# Fitting a minibinder to a rhodanese domain-containing protein

How does a small helical protein grip a surface where arginines and glutamates lie among nonpolar side chains? Charged groups give up water reluctantly, while nonpolar groups favor being covered, and a binder has to accommodate both. This is the problem posed by a site on a rhodanese domain-containing protein from Pseudomonadota.

The target sequence, possibly a single domain of the protein: MDDIIAPLTDLGRDLSPADPARQGENAAHRRAMPLQRLIGNGMEWADAHALHALSEAGFEWVESAEALADAALLRAQKAEKAGHEQSARRWYLGASASLRFGQTALPVDDDRKRAVYSRMVDAFGRAMALSTPPGEKLHIPFRGGQLCGWLLLPAAGRATGVVIVIGGFDGWREEYFSGAEHLLERGLAVFLGEVPGQGETRLEHRLYITADVEQAMSAVVGALLADPRLGGKVGIWGNSFGGCLAPRLACFDRRVVACCANGGTPRPIEVVERFPRFVTKLEAMTGADADTACGVVRALDITDFLPKMRAPLLQLHSVPDRVFSLETARILYQGAGSQDKRLVVWEDGDHCIYNHTLEKHCLVADWFADRMM

The starting binder, 67 residues long: GITPEEIRALIELVRSNPELAKEIYLLGYYIRKARKAKGENDAEVNALLAELMNVADEAVEEAIAKE

Modelled complex:
């Protein structure tokens, strides 16, 4: 009797019925979460294609993503019961990725959003517990709440430096685990972190982004410098809107020894000027109405402060970046006071270089290692 | 309140005048927000507003792809 493995799209039989009215919404989700982003940031090829296929058939995105995660969790639990810890860890990471891209499609901080988000973090935590050494969840007190993140250590349990990795509006901290693995292999620790307005820091602790957000990032820098395992050096790697925040920190905090900006610019309000749909993301991050939210993000422009930056700067950008223009990214390069600065441009890259994942991760990890080892 | 016929007219307006896509997207956004604050929950109107906003967003995407 053969063991038969059914197509993942068969999971559609257990979902709410397909509905043609979802086609517009699902198309928007596929544009925001293309296959290269899904696959490069933790989903298996088969799972990513199944999610897109279910969405094309009219199944609900979030429910489809949860079903894929449920299937991965069953595989993880079976592997763990059998003592196959390496397989279990990989299935937990895959489940977390499906839940992450599922909850990303939920625009409101309601009970459903929090429930799917909590499942995502729990699955990631199961993978971290199976890691060597285990990943550590940190909470850093800030303004009556907590700045949250995952501290990851290299195999030796000690590092020559730590890189803070932050995302943007739709980039949740666990998304950056794939890049973190490259840093860990080079003996650097990683803090998969958040600013106010992101992740657990927003959803559980109700901290929202303000125009002085560098003070939150500096509190994280201080906490990491106090940990003797981390080598006394702190770098920052920001992605998308996080690629606007990382240079901001480097302009205002001399303790940062290396800064990578992936797909970001000095003028983050550009995103709303180009794509009005981002207004909802700004509202979520600021906890404020559209006009106030835009005002906060407009105040985060660092163009006039760029000469203050002294840390080495690596910028990654693409010619066809739809979210933040290469023209504005060149303003960051030209204005940065750093003597050690490099702008790497992919002529066929997408936003944040989702479609050249290995090249990007090796380039960035080598760049940080050269400056922090 | 806004009617299904009015929303369908806005959808046609964006398709015929893609240069208005950003403004029409924001109009849809504020209409949806105001209706939610009043507890208005007509399923046909909700679906049409979602369609309007998606059509407008697609027109914005197309304009940027041509830059």
């Amino acid at each position: 009797m053969d063991d038969i493995i059914a197509p993942l799209t068969d999971l559609g039989r257990d979902l709410s019925p397909a509905d043609p009215a979802r086609q517009g919404e699902n198309a928007a989700h596929r544009r925001a979460m293309p296959l290269q982003r899904l696959i490069g940031n933790g989903m298996e090829w088969a799972d990513a294609h199944a999610l897109h296929a279910l969405s094309e058939a009219g199944f609900e995105w979030v429910e489809s993503a949860e079903a894929l995660a449920d299937a991965a969790l069953l595989r993880a639990q079976k592997a763990e019961k059998a003592g196959h810890e390496q397989s279990a860890r990989r299935w937990y990471l895959g489940a977390s990725a499906s839940l992450r891209f599922g909850q990303t499609a939920l625009p409101v901080d309601d009970d459903r959003k929090r429930a799917v988000y909590s499942r995502m973090v729990d699955a990631f935590g199961r993978a971290m517990a199976l890691s060597t050494p285990p990943g550590e969840k940190l909470h850093i007190p800030f303004r009556g709440g907590q700045l949250c993140g995952w501290l990851l250590l290299p195999a030796a349990g000690r590092a020559t430096g730590v890189v803070i990795v932050i995302g943007g509006f739709d980039g949740w901290r666990e998304e950056y685990f794939s890049g973190a693995e490259h840093l860990l292999e080079r003996g650097l620790a990683v803090f998969l972190g958040e600013v106010p307005g992101q992740g657990e820091t927003r959803l559980e602790h109700r901290l929202y982004i303000t125009a002085d957000v560098e003070q939150a990032m500096s509190a994280v820098v201080g906490a990491l410098l106090a940990d003797p395992r981390l080598g006394g050096k702190v770098g920052i790697w920001g992605n998308s809107f996080g690629g606007c925040l990382a240079p901001r920190l480097a302009c205002f905090d001399r303790r940062v020894v290396a800064c990578c900006a992936n797909g970001g610019t000095p003028r983050p309000i550009e995103v709303v000027e180009r794509f009005p749909r981002f207004v909802t993301k700004l509202e979520a991050m600021t906890g404020a109405d559209a006009d106030t939210a835009c005002g906060v993000v407009r105040a985060l422009d660092i163009t006039d402060f760029l000469p203050k930056m002294r840390a080495p700067l690596l910028q990654l950008h693409s010619v066809p970046d739809r979210v933040f223009s290469l023209e504005t990214a060149r303003i960051l390069y030209q204005g940065a006071g750093s003597q050690d600065k490099r702008l790497v441009v992919w002529e066929d890259g997408d936003h944040c270089i989702y479609n050249h994942t290995l090249e990007k991760h090796c380039l960035v990890a080598d760049w940080f290692a050269d400056r922090m080892m | 309140g806004i009617t299904p016929e009015e929303i369908r007219a806005l959808i046609e307006l964006v398709r015929s005048n893609p240069e208005l896509a950003k403004e029409i997207y924001l109009l849809g956004y504020y209409i949806r927000k105001a209706r939610k604050a009043k507890g208005e929950n007509d399923a046909e109107v909700n679906a049409l507003l979602a369609e309007l906003m998606n059509v407008a967003d697609e027109a914005v995407e197309e304009a940027i792809a041509k830059e």

All structures and binding effects described here are computed, and none has been measured. Each mutant is made from, and compared with, the best design so far, called the parent.

## Tyrosine 29 to lysine and lysine 33 to asparagine

On the binder's second helix, Tyr29 rests against target Val279 and Glu283 and hydrogen-bonds to the latter, while Lys33 forms a salt bridge with the same glutamate. Does changing tyrosine 29 to lysine and lysine 33 to asparagine make the binder stick better?

No, predicted binding is worse, and the parent stays. The mutant cannot be placed reliably on the target. It gives up both a ring and an established charge pair, and either loss could be responsible.

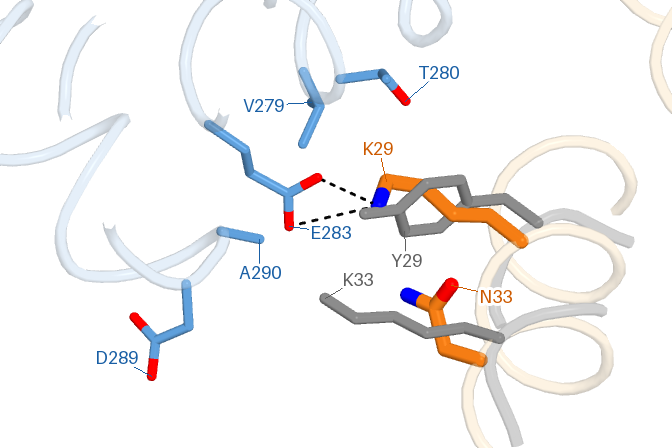
Tyrosine 29 to lysine and lysine 33 to asparagine, with old side chains gray, new ones orange, and target residues, including Val279 and Glu283, blue. Only one of the repeated predictions is pictured each time, with dashes for its possible hydrogen bonds; the description keeps to bonds found in a majority of the models.

## Aspartate 57 to arginine

Asp57, on the binder's third helix, forms salt bridges with target Arg31 and Arg277. Is binding up, down or flat after changing aspartate 57 to arginine?

Far down, by prediction, so the parent is kept. No trustworthy bound structure emerges. The likely cause is charge reversal, which puts a long, positive side chain beside arginines that previously had a negative partner.

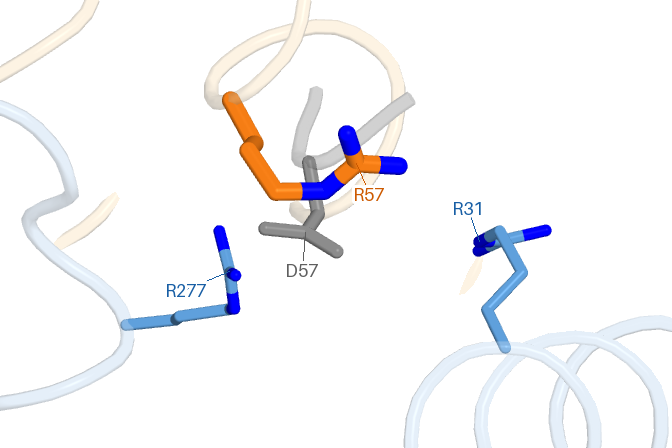
Aspartate 57 to arginine, with target Arg31 and Arg277.

## Tyrosine 29 to histidine and asparagine 54 to threonine

Binder Tyr29 contacts target Val279 and Glu283, while Asn54, on the third helix, lies against target Gly24 and hydrogen-bonds to target Arg31. What follows from changing tyrosine 29 to histidine and asparagine 54 to threonine?

Predicted binding becomes stronger, and this mutant becomes the parent. His29 keeps the packing and the hydrogen bond to Glu283 with a smaller ring, while Thr54 only grazes Gly24. Elsewhere, binder Tyr30 meets target Ala290, binder Val60 meets target Pro276, and the backbone of binder Glu61 hydrogen-bonds to target Arg322. Binder Glu58 loses its salt bridge to target Arg31. The helices may settle a little differently, but this mutant cannot show which replacement is responsible.

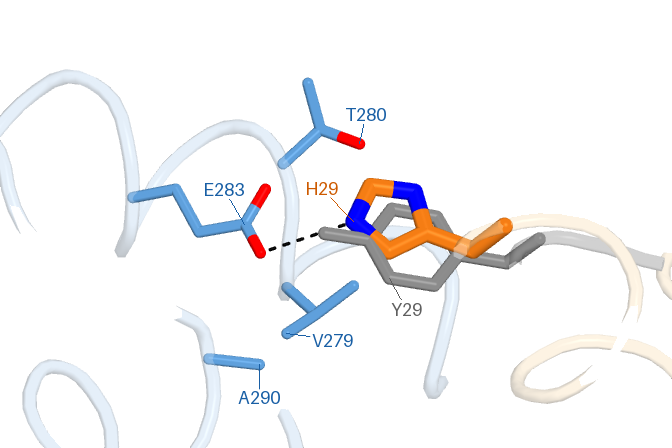
Tyrosine 29 to histidine, with target Val279, Thr280, Glu283 and Ala290.

## Isoleucine 64 to aspartate

Near the end of the binder's third helix, Ile64 leans on target Arg274 and Phe275. Does changing isoleucine 64 to aspartate tighten the binder's hold?

Yes, it improves predicted binding, and the replacement is carried forward. Asp64 still touches Phe275 and adds a salt bridge to Arg274. Binder Glu67 loses its own bridge to that arginine, and the backbone bond from binder Glu61 to target Arg322 also goes. An acid held on a helix may be a steadier partner for Arg274 than one at the loose end of the chain.

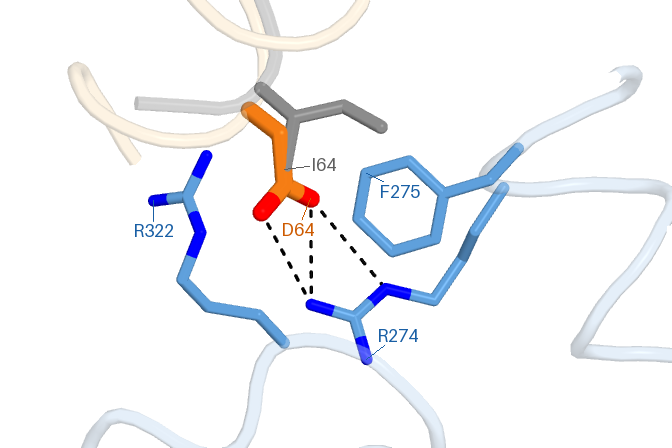
Isoleucine 64 to aspartate, with target Arg274, Phe275 and Arg322.

## Leucine 26 to valine

Leu26, on the binder's second helix, sits against target Pro276. Does changing leucine 26 to valine send binding up or down, or leave it flat?

Down, in the prediction, so leucine stays. Val26 scarcely reaches the proline. Both side chains are nonpolar, so the loss probably reflects valine's shorter reach.

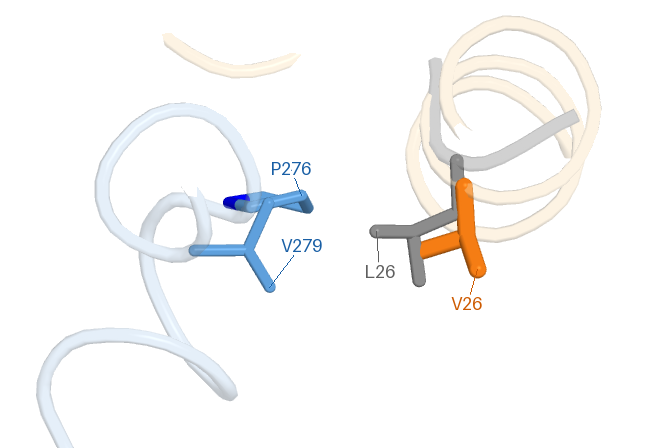
Leucine 26 to valine, with target Pro276 and Val279.

## Aspartate 57 to tyrosine and aspartate 64 to tryptophan

In the parent's third helix, Asp57 pairs with target Arg277, and Asp64 pairs with target Arg274 while touching Phe275. What consequence does changing aspartate 57 to tyrosine and aspartate 64 to tryptophan have?

Computed binding becomes much weaker, and neither replacement is kept. The bound arrangement is too uncertain to read contacts from. Bulky neutral rings cannot balance the arginines' charge as the acids do, a plausible reason for the loss, though the share of each replacement is unknown.

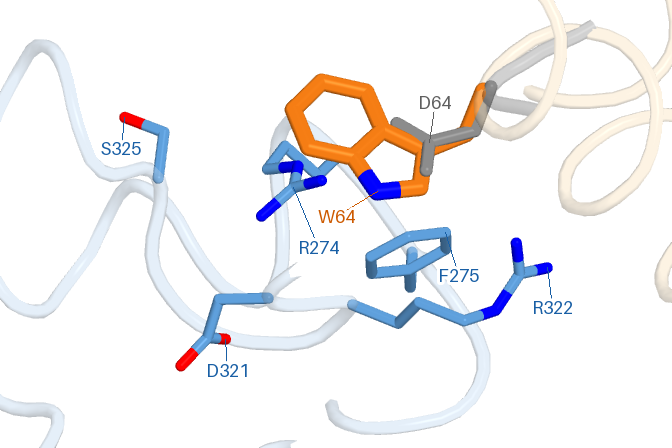
Aspartate 64 to tryptophan, with the mutant laid onto the parent's pose beside target Arg274, Phe275 and Arg322.

## Valine 60 to alanine

Val60, on the binder's third helix, nestles against target Phe275 and Pro276. Does changing valine 60 to alanine help the binder stick?

No, it makes predicted binding far worse, and valine remains. Ala60 has no lasting contact with the target, and binder Lys22 loses its hydrogen bond to the backbone of target Glu273. The smaller side chain probably leaves a gap over the nonpolar patch, loosening the neighboring helix as well.

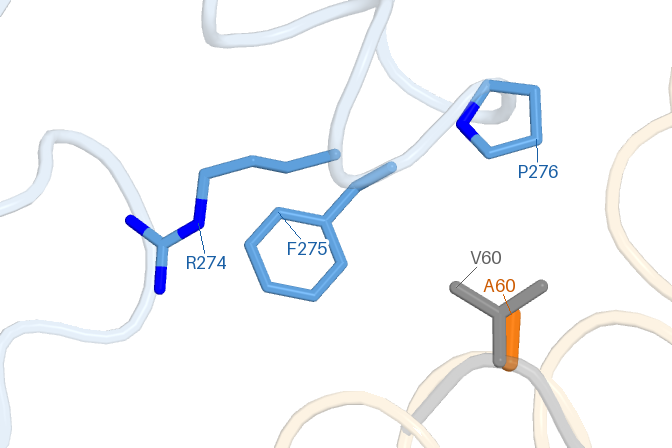
Valine 60 to alanine, with target Arg274, Phe275 and Pro276.

## Lysine 22 to leucine

Lys22, on the binder's second helix, lies along target Pro276 and hydrogen-bonds to the backbone of Glu273. Up, down or flat: where does changing lysine 22 to leucine take binding?

Sharply down, as modelled, and the parent stands. Leu22 contacts target Val272 and Glu273, and the binder shifts position. Its Tyr30 gains hydrogen bonds to the target backbone at Ala290 and Asp291, but binder Leu26, His29 and Val60 come away from target Pro276, Val279 and Phe275, respectively. Lysine's hydrogen bond, which a leucine side chain cannot make, may keep the wider interface aligned.

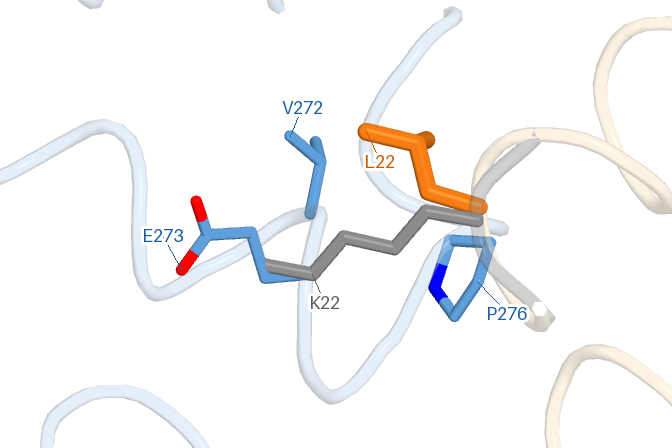
Lysine 22 to leucine, with the old binder laid onto the new pose beside target Val272, Glu273 and Pro276.

## Aspartate 64 to tyrosine

Binder Asp64 has a salt bridge to target Arg274 and touches Phe275. How does changing aspartate 64 to tyrosine affect binding?

It is predicted to weaken, so aspartate is retained. Tyr64 lies against target Phe275 and Arg322 and hydrogen-bonds to the backbone of Pro320 and Asp321, while binder Glu61 loses contact with Phe275. The new interactions apparently do not repay the loss of that packing and the salt bridge.

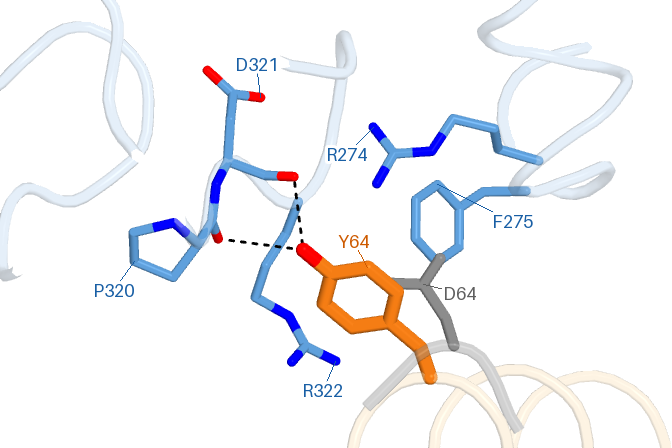
Aspartate 64 to tyrosine, with target Arg274, Phe275, Pro320, Asp321 and Arg322.

## Aspartate 64 to tryptophan

The parent again offers Asp64 to target Arg274 and Phe275. Does changing aspartate 64 to tryptophan, with binder Asp57 left intact, make it stick better?

No, predicted binding is far worse, and the parent is unchanged. Trp64 spreads over target Arg274, Phe275, Pro320 and Arg322 but cannot form a salt bridge. Isoleucine, tyrosine and tryptophan all fall short of aspartate here, suggesting that a compact negative charge matters more than broad contact.

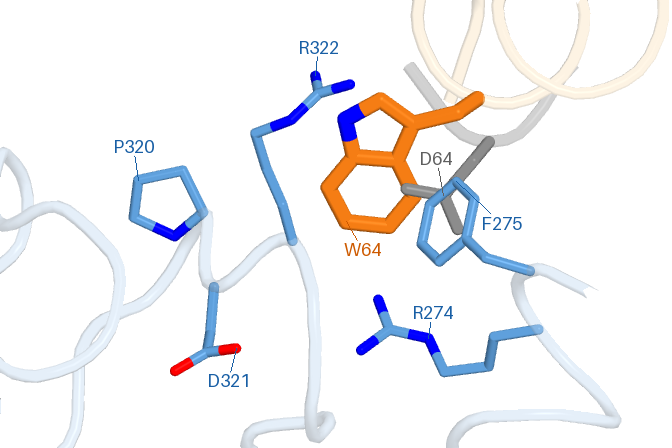
Aspartate 64 to tryptophan, with target Arg274, Phe275, Pro320 and Arg322.

## Glutamate 61 to tryptophan

Glu61, on the binder's third helix, touches target Phe275 and forms salt bridges with Arg277 and Arg322. Is binding up, down or flat after changing glutamate 61 to tryptophan?

Up, by prediction, and this mutant is the new parent. Trp61 lies against target Arg31, Phe275 and Arg322, and its backbone hydrogen-bonds to Arg322. Binder Asp57 regains its bridge to target Arg31, while binder Thr54 and Asp64 settle against target Gly24 and Arg322, respectively. An indole ring can interact favorably with both arginine and phenylalanine, which may outweigh the lost salt bridges while nearby aspartates still supply negative charge.

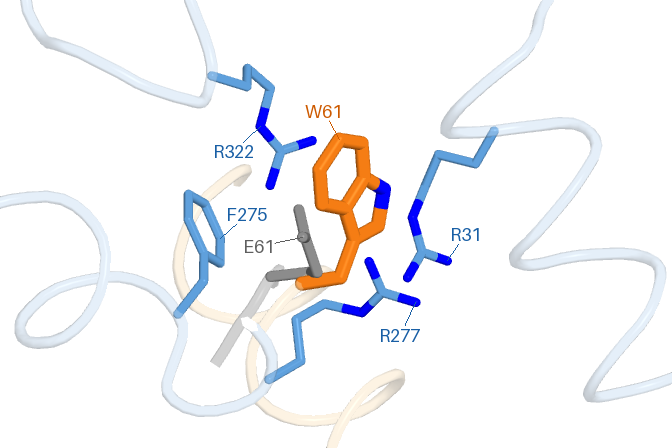
Glutamate 61 to tryptophan, with target Arg31, Phe275, Arg277 and Arg322.

## Isoleucine 7 to valine and alanine 50 to lysine

Neither Ile7, on the binder's first helix, nor Ala50, on its third, touches the target consistently. What comes of changing isoleucine 7 to valine and alanine 50 to lysine?

Very little: predicted binding is about the same, and the parent stays. Val7 makes no stable contact, Lys50 only brushes target Glu25, and binder Thr54 slips off target Gly24. Both replacements probably lie too far from the center of the interface to matter much.

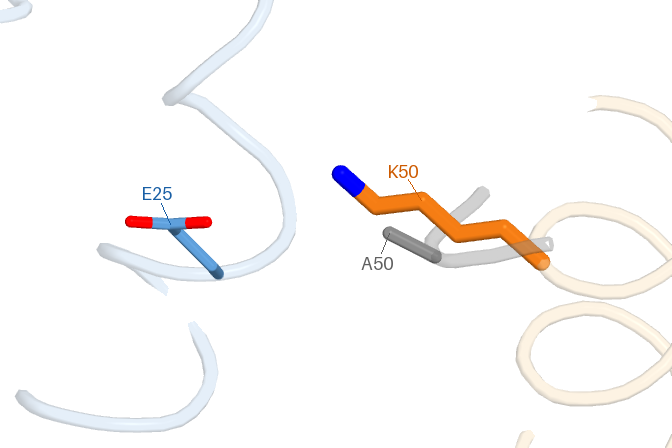
Alanine 50 to lysine, with target Glu25.

## Threonine 54 to asparagine

Binder Thr54 rests on target Gly24. Does changing threonine 54 to asparagine, restoring the starting residue, improve the grip?

No, computed binding stays roughly where it was, and threonine is kept. Asn54 rests on the same glycine, so either small polar side chain seems adequate. This hints that binder His29 drove the earlier joint gain, although the parent has changed since then.

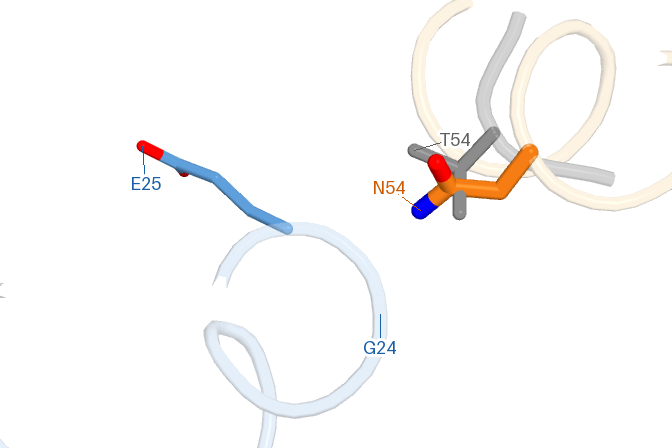
Threonine 54 to asparagine, with target Gly24 and Glu25.

## Tyrosine 25 to serine

Tyr25, on the binder's second helix, covers target Pro276 and Arg277. Does binding go up, go down or stay flat on changing tyrosine 25 to serine?

It goes far down in the prediction, so tyrosine stays. The mutant has no dependable placement on the target. Serine keeps a hydroxyl but lacks the ring, which suggests that tyrosine's reach and broad face are what count.

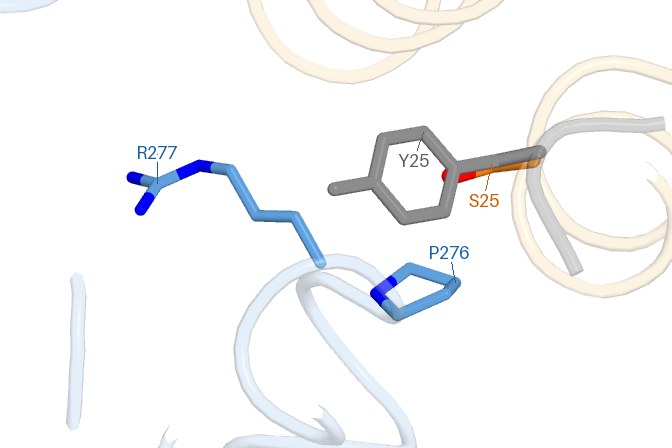
Tyrosine 25 to serine, with target Pro276 and Arg277.

## Alanine 50 to lysine and threonine 54 to asparagine

On the binder's third helix, Ala50 has no regular partner and Thr54 touches target Gly24. What is the effect of changing alanine 50 to lysine together with threonine 54 to asparagine?

Essentially none is predicted, and neither replacement is adopted. Asn54 keeps the glycine contact, and Lys50 now forms a salt bridge with target Glu25. That bridge brings no evident gain, perhaps because water competes well for charges at the rim of an interface.

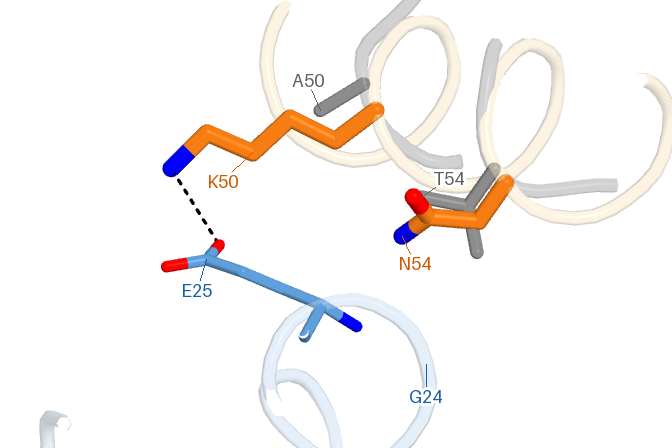
Alanine 50 to lysine and threonine 54 to asparagine, with target Gly24 and Glu25.

## What this target wants from a binder

The best design carries tyrosine 29 to histidine, asparagine 54 to threonine, glutamate 61 to tryptophan and isoleucine 64 to aspartate. It is predicted to bind far better than the starting binder, and its interface is modelled with confidence.

Its sequence: GITPEEIRALIELVRSNPELAKEIYLLGHYIRKARKAKGENDAEVNALLAELMTVADEAVWEADAKE

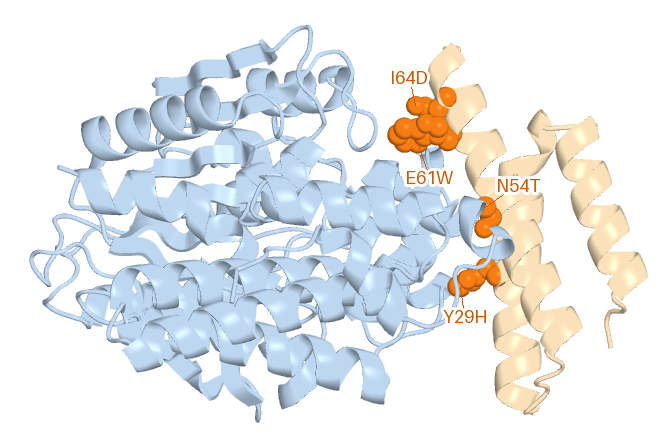
The final complex, with the target pale blue, the binder pale orange, and side chains that differ from the start as orange spheres.

The predictions favor close cover of target Phe275 and Pro276, with an aromatic ring at binder position 25, leucine's reach at 26 and valine's bulk at 60. They also favor a mixed answer to the target's arginines: aspartate at binder position 57 for Arg31 and Arg277, aspartate at 64 for Arg274 and Arg322, and tryptophan between them at 61.

On the binder's second helix, the favored arrangement has Lys22 bonded to the backbone of target Glu273, with His29 and Lys33 engaging target Glu283, although those last positions are never varied alone. Binder positions 7, 50 and 54 appear tolerant of the replacements tried.

The predictions argue against shrinking binder residues 25, 26 or 60, reversing the charge at 57, placing a large ring at 64, putting leucine at 22, or removing the ring at 29 along with the charge at 33.